The target is acyl carrier protein, a small acidic protein that holds growing acyl chains during fatty acid synthesis. The site is a largely helical surface, with a hydrophobic patch bordered by carboxylates and an adjoining loop. The binder is a nanobody of 121 residues, and both chains are numbered sequentially, without an antibody numbering scheme.

Target sequence: MIFEKVRKVIAEHLGINEAEVQLDSKFQEDLGVDSLDIFEIAMELEEEFDLEISNEDLEGIKTIGNLVDYISSKVE

Starting nanobody: EVQLVESGGGLVQPGGSLRLSCAASGFTLSGNLNAWYRQAPGKGRELVAGIFSDGGTVYADSVKGRFTISRDNAKNTLYLQMNSLRPEDTAVYYCAAVVYDYSSGSRKLHWGQGTLVTVSS

Predicted starting complex, target first:
């Protein structure tokens, strides 16, 4: 399931509990994620989902739910 | 065969400059995320700079304004220009890329062998 995989990647990267990562969590405001974190998460997601992620594609992504939707559109 | 080969490391005085190169073979760098990582003695590996497939770049705060990541697509080579070097920049520097790996049938993170940079007076 896409959300559960995304949640695990992000929680492991940030060193936080998976329960703290929710669909409505905001990367910057709620999780404290900066641009360096985003790049590393993107690398991990490219590997996990076998997809290509560009900087432009990430521009509109603010929440975990946005990221899940983005990945869902690429996988299908 | 996928290969990443770093070069350009060495001993340099504080305030000096070095340019690291990473020659890629068996795949095209420009279609993937590419990065430079470093690992200081007794420390974990940390991201220094990254470049997206569309050319967007990111930098660790500790190197921002001093290091520049770039990619020459014609030569299939990733670079790290390091200026105003400090003793705390001493580390083994690694080239990394997410690459489609035919043996596994999926994208995998690949690493070079590393090149040592020592900044010491």

All structures and effects on binding described here are computed, not measured.

In the starting complex, the nanobody's Leu33, Ala35, Leu47, Phe52 and Val58 surround target Phe39, while its Leu33, Ala35, Tyr37 and Val98 meet target Met43. CDR2 lies along the target from Glu52 to Leu58, and CDR3 reaches target Glu47, Asp50 and Leu51. Each trial alters the running best, initially this design, and is compared with it.

Trial 1 introduces A35I/G50D, and the computed result is far weaker binding. Beforehand, Ala35 in CDR1 rests against target Phe39 and Met43, and Gly50 in CDR2 just grazes Phe39. The variant cannot be placed on the target with confidence, so its contacts are unknown. A branched side chain and a carboxylate may both be hard to accommodate so close to the aromatic ring, although the trial does not separate their effects.

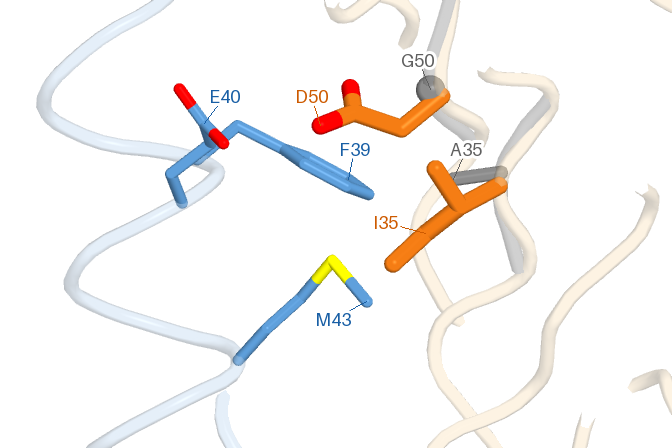
A35I/G50D laid onto the earlier design's pose near target Phe39, Glu40 and Met43, with old side chains gray, new ones orange and target residues blue. Each close-up shows one of several predicted models, with close polar atoms joined by dashes; the text follows the consensus of the predictions, so the two can differ.

In trial 2, predicted binding with G31Q/N34E/G56I/R107E worsens. Arg107 in CDR3 forms a salt bridge with target Asp50; its replacement keeps a backbone hydrogen bond to that residue but brings negative charge close to target Glu46, Asp50 and Glu52. Repulsion is therefore a plausible contributor. The binder's Ile56 gains packing against target Asn55, while its positions 31 and 34 stay marginal. Other contacts disappear, including the hydrogen bond from binder Ser53 to target Glu52.

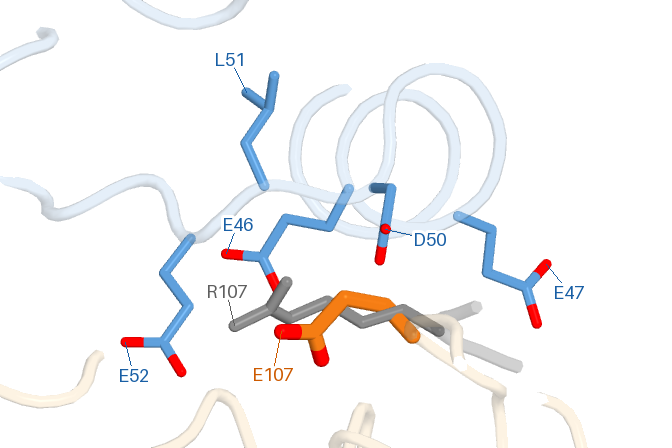
R107E with target Glu46, Glu47, Asp50, Leu51 and Glu52.

Given G31Q/L33R/D54E/G105L in trial 3, the model would expect essentially unaltered binding. Binder Leu33 lies against target Phe39, Ala42, Met43 and Glu46. Arginine keeps the Phe39 and Met43 contacts and adds a salt bridge to Glu46 and a hydrogen bond to the backbone of target Ile53. Meanwhile, lengthening binder Asp54 to glutamate removes its hydrogen bonds to the backbone of target Asn55 and Glu56, and the new Gln31 and Leu105 hardly reach the target. Gains and losses may cancel. The starting design remains the running best.

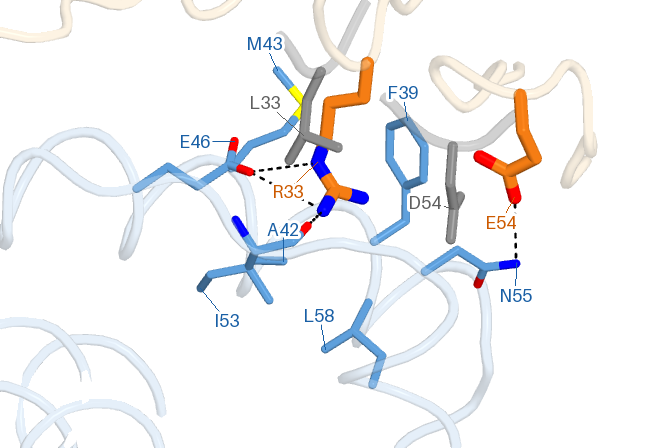
L33R/D54E with target residues including Phe39, Met43, Glu46, Ile53 and Asn55.

For N34M, in trial 4, the calculation gives tighter binding. This CDR1 residue only brushes target Phe39, whether it is asparagine or methionine. The differences appear elsewhere: binder Val58 gains contact with target Leu36 and binder Leu109 with target Met43, while binder Arg107 loses its salt bridge to target Asp50 and its hydrogen bond to that residue's backbone. Methionine may adjust how the nanobody presents its hydrophobic face, but its own contacts do not explain the gain. N34M is carried forward.

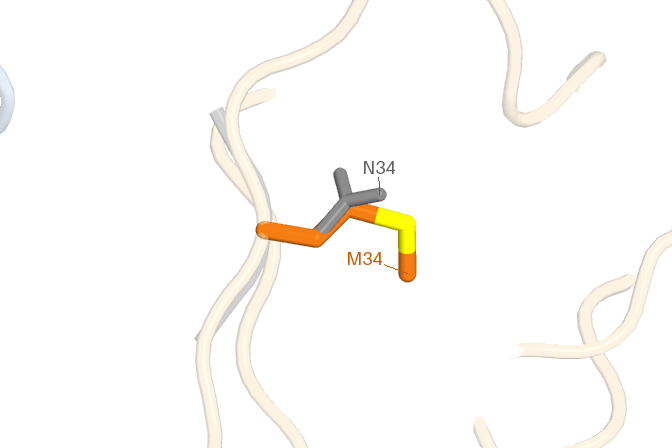
N34M, with no target residue close enough to be drawn.

In trial 5, modelled binding with D54T worsens. Asp54 in CDR2 sits against target Ser54 and Asn55 and hydrogen bonds to the backbone of Asn55 and Glu56, despite the like charge of Glu56. Threonine removes that repulsion and makes its own hydrogen bond to Glu56, but gives up the backbone interactions. A short carboxylate is well suited to the exposed amide groups at the start of a helix, and here that fit appears to outweigh the electrostatic cost. Asp54 stays.

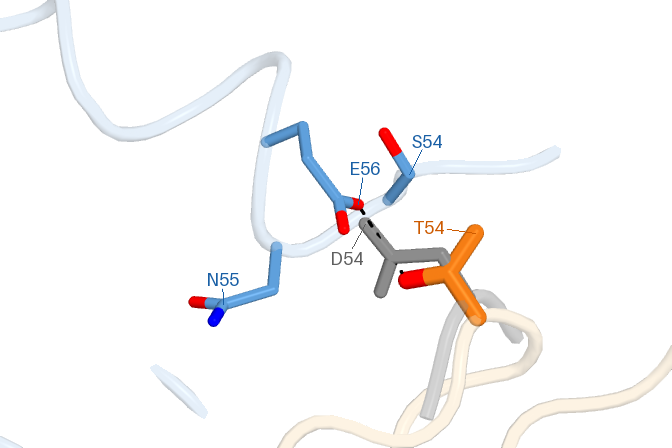
D54T with target Ser54, Asn55 and Glu56.

Given A35M/D54Q in trial 6, binding is expected to be greatly diminished. In the running best, Ala35 touches target Phe39 and Asp54 holds the backbone of target Asn55 and Glu56. No reliable arrangement of the complex emerges for the variant. Crowding by methionine and loss of the aspartate's hydrogen bonds are both reasonable explanations, and neither can be singled out.

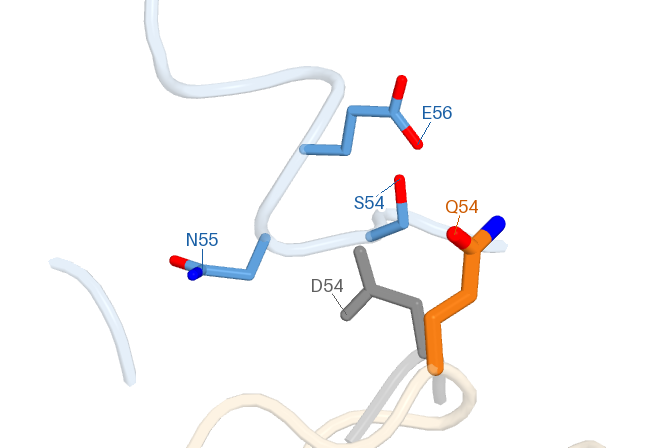
D54Q laid onto the earlier design's pose near target Ser54, Asn55 and Glu56.

Trial 7 makes G31R/R107V, for which weaker binding is computed. In CDR1, Arg31 turns a glancing contact with target Glu52 into a salt bridge. In CDR3, Val107 keeps the backbone hydrogen bond and packing with target Asp50 and meets Glu46, but lacks the arginine's reach to Leu51 and Glu52. Binder Tyr37 also loses contact with target Met43, and binder Ser106 with Asp50. Together with trial 2, this suggests that a long, positive side chain suits position 107, though neither trial changes it alone.

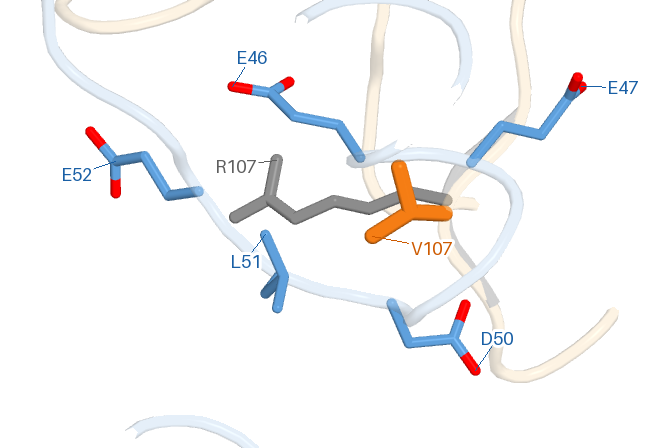
R107V with target Glu46, Glu47, Asp50, Leu51 and Glu52.

In trial 8, predicted binding with S106R holds. Ser106 in CDR3 leans on target Asp50. Arginine preserves this contact and adds hydrogen bonds to the backbone of target Glu47 and Glu48, while the neighbouring binder Arg107 gains a salt bridge to target Glu52. Polar groups must shed water to pair with each other, which may be why the added interactions bring no clear benefit. The substitution is not adopted here.

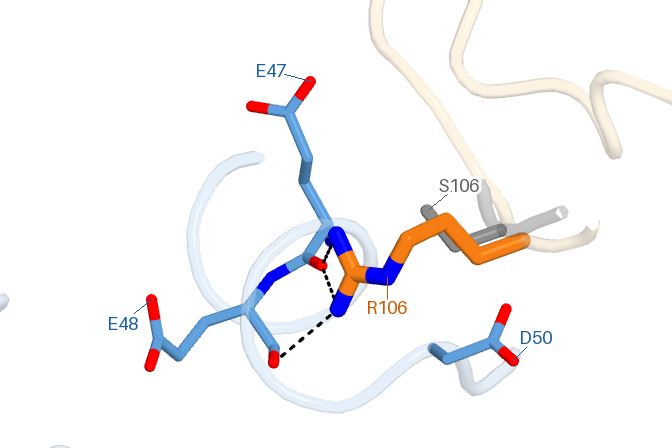
S106R with target Glu47, Glu48 and Asp50.

Given L33Y/A35M in trial 9, the model would expect sharply diminished binding. Binder Tyr33 keeps the leucine's partners and adds packing on target Ile53 and a hydrogen bond to its backbone. Binder Met35 reaches target Met43 as well as Phe39. Against this, binder Tyr37 parts from Met43 and binder Arg107 from target Leu51. The contacts alone do not account for so large a decline. The bulkier pair may overfill the space over the helix, a reading consistent with the other trials that enlarge Ala35.

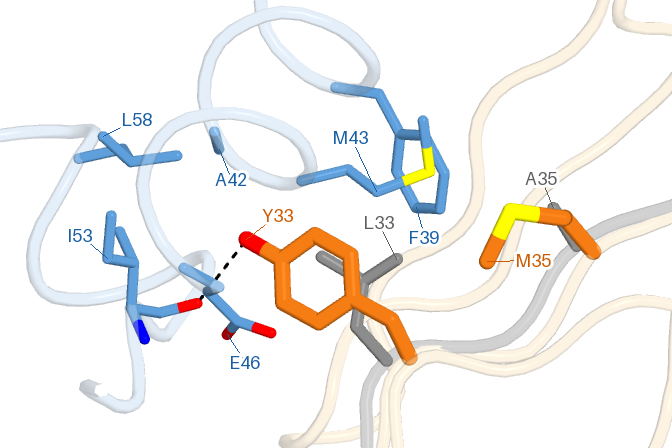
L33Y/A35M with target Phe39, Ala42, Met43, Glu46, Ile53 and Leu58.

For K108R, in trial 10, computed binding is about the same. Lysine at this CDR3 position makes only slight contact with target Glu47, and arginine does likewise. The exchange preserves the charge and creates no new interaction, and the running best keeps Lys108.

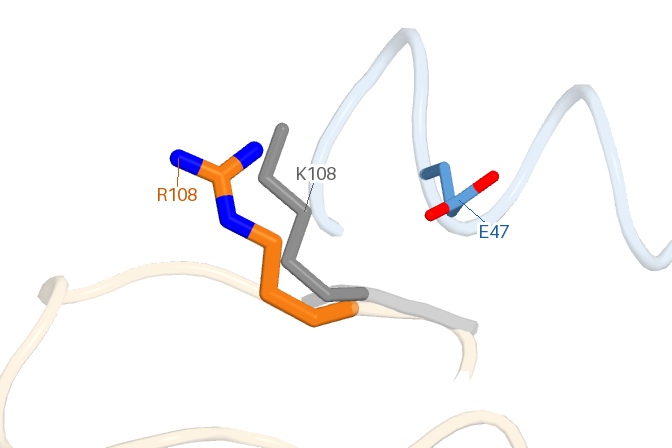
K108R with target Glu47.

In trial 11, predicted binding with L33T/F52Y improves. Binder Thr33 gives up the leucine's contact with target Ala42 but still meets Phe39 and Met43, and it forms a hydrogen bond to Glu46 where leucine merely lay alongside. With a methyl and a hydroxyl group, threonine seems well matched to this boundary between nonpolar and acidic surface. In CDR2, Tyr52 retains the ring contacts with target Phe39, Asn55 and Leu58, though not Ser54, and binder Val58 loses touch with target Ser35. Both substitutions are carried forward, their separate shares unresolved by this trial.

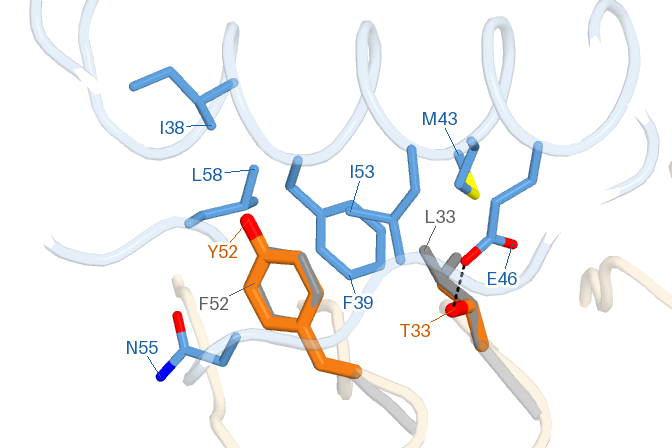
L33T/F52Y with target residues including Phe39, Met43, Glu46, Asn55 and Leu58.

Given G50I in trial 12, binding is expected to be far weaker. Binder Gly50 lies just within reach of target Phe39, and with isoleucine there the prediction settles on no trustworthy complex. This time the effect belongs to a single substitution. Since both a hydrophobic replacement and the charged one in trial 1 accompany a large loss, size is the likely problem: the absence of a side chain may leave the room that Phe39 needs.

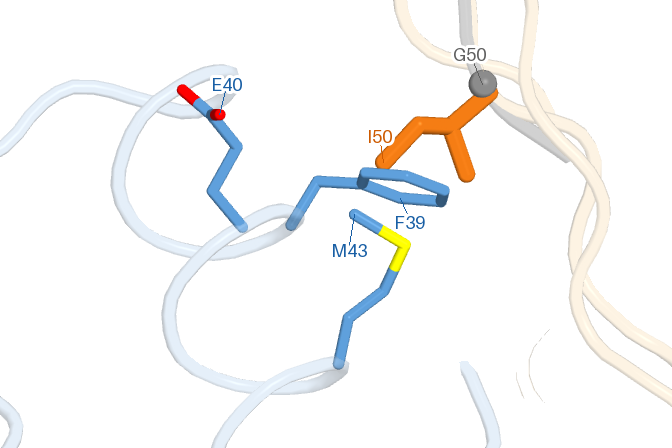
G50I laid onto the earlier design's pose near target Phe39, Glu40 and Met43.

Trial 13 applies S106R to the running best that now contains Thr33 and Tyr52, and the computed result is essentially unaltered binding. Arginine again keeps the serine's contact with target Asp50 and adds hydrogen bonds to the backbone of target Glu47 and Glu48. These bonds appear to be worth little in either background, and serine stays in place.

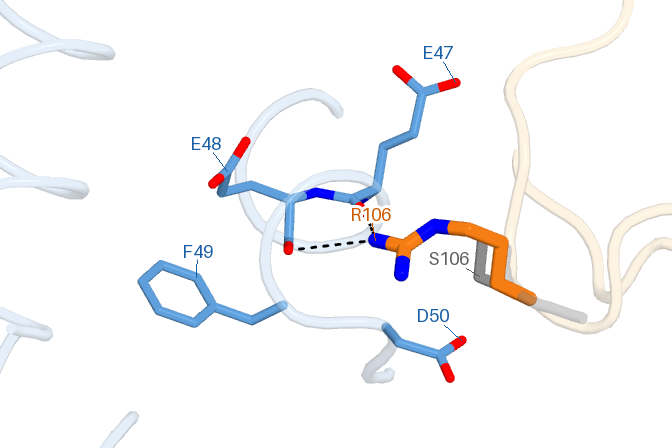
S106R with target Glu47, Glu48, Phe49 and Asp50.

In trial 14, modelled binding with L29V/Y52F holds. Position 29 in CDR1 has no persistent target contact with either side chain. The restored binder Phe52 meets target Phe39, Asn55 and Leu58 as tyrosine does, and Ser54 besides. The tyrosine hydroxyl thus seems dispensable, which points to Thr33 as the likelier source of the gain in trial 11, provided that L29V is not masking a loss. The running best is unchanged.

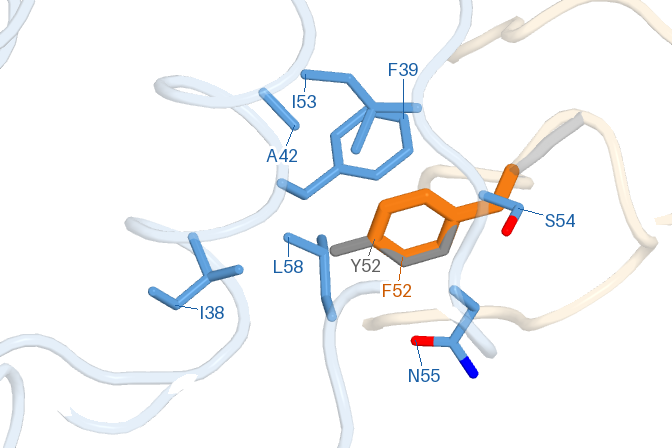
Y52F with target residues including Phe39, Ser54, Asn55 and Leu58.

Given K108R in trial 15, the model would again expect much the same binding. Both basic side chains only skim target Glu47, so the changes at binder positions 33 and 52 have evidently opened no new opportunity here. Lysine is retained.

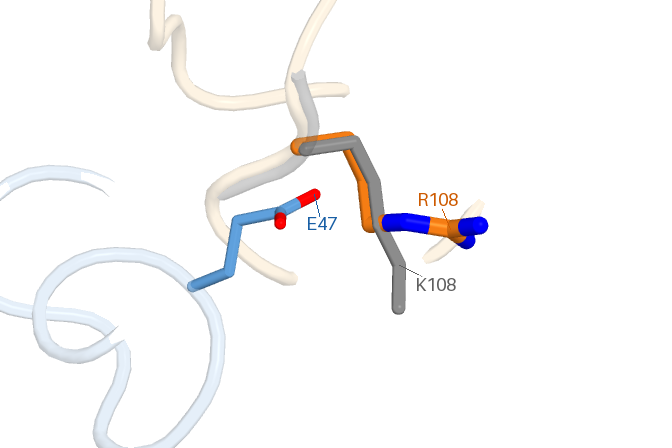
K108R beside target Glu47.

For L29V/V99A/S103R/S106R, in trial 16, the calculation gives tighter binding. Binder positions 29, 99 and 103 make no consistent contact with the target before or after. Arg106 keeps the contact with target Asp50 and adds its usual hydrogen bonds to the backbone of target Glu47 and Glu48, and binder Lys108 now settles against Glu47. Added positive charge may attract the acidic target from a distance, or the smaller residues at 29 and 99 may let the loops sit differently. All four substitutions enter the running best.

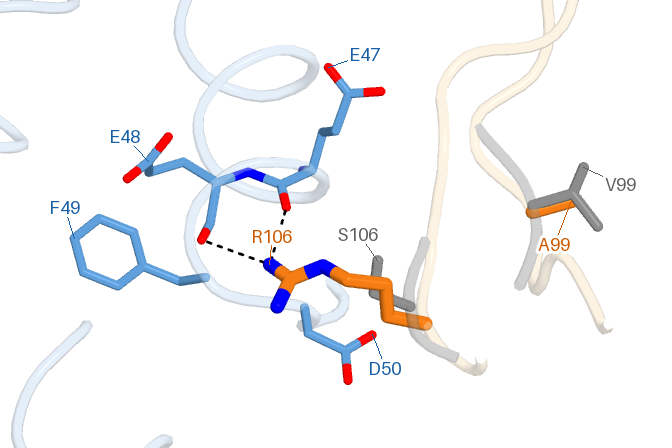
V99A/S106R with target Glu47, Glu48, Phe49 and Asp50.

In trial 17, predicted binding with R106S holds. The restored serine still touches target Asp50, and the hydrogen bonds to the backbone of target Glu47 and Glu48 vanish at no evident cost. The gain in trial 16 therefore appears to rest on one or more of L29V, V99A and S103R, by a route that direct contacts do not reveal. The running best keeps Arg106.

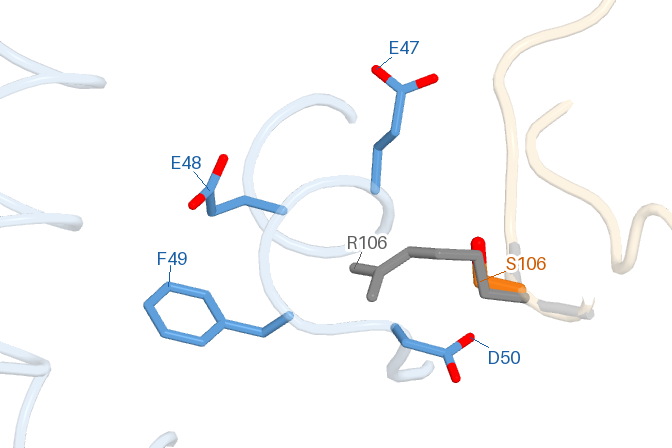
R106S with target Glu47, Glu48, Phe49 and Asp50.

The best design overall is that of trial 16. It carries L29V/L33T/N34M/F52Y/V99A/S103R/S106R, has a confidently modelled interface, and is predicted to bind far better than the starting nanobody.

Final sequence: EVQLVESGGGLVQPGGSLRLSCAASGFTVSGNTMAWYRQAPGKGRELVAGIYSDGGTVYADSVKGRFTISRDNAKNTLYLQMNSLRPEDTAVYYCAAVAYDYRSGRRKLHWGQGTLVTVSS

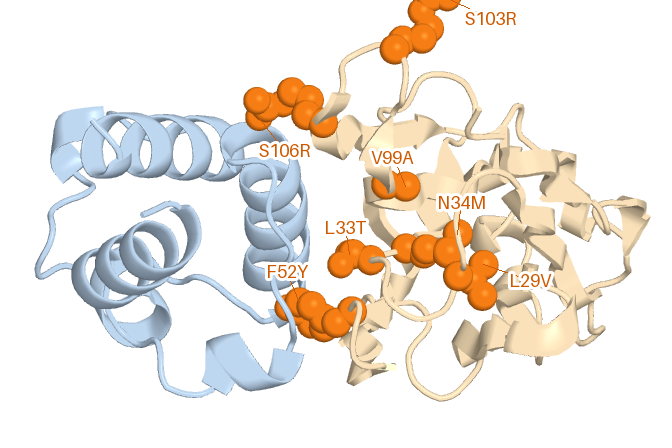
The whole final complex, with the target pale blue, the binder pale orange and the side chains that differ from the start shown as orange spheres.

Against this target, the predictions favor a close, uncrowded fit around Phe39 and Met43. On the binder, that means hydrophobic Leu47, Val58 and Val98, an aromatic ring at position 52, and Tyr37 hydrogen bonded to target Glu40. Position 33 appears well served by a compact residue that can also hydrogen bond to target Glu46, and methionine at 34 helps, apparently indirectly. Gly50 is best left without a side chain, and Ala35 probably needs to stay small, although it is never varied alone.

Around this core, the predictions favor binder Asp54 against the backbone of target Asn55 and Glu56, and a positively charged CDR3, with Arg107 along target Asp50 and Leu51 and the backbone of Leu109 bonded to target Glu47. Binder position 106 accepts serine or arginine, and 108 lysine or arginine. The changes to avoid are added bulk at binder positions 35 and 50, uncompensated loss of the Asp54 hydrogen bonds, and a short or acidic residue at 107, facing the target's acidic loop.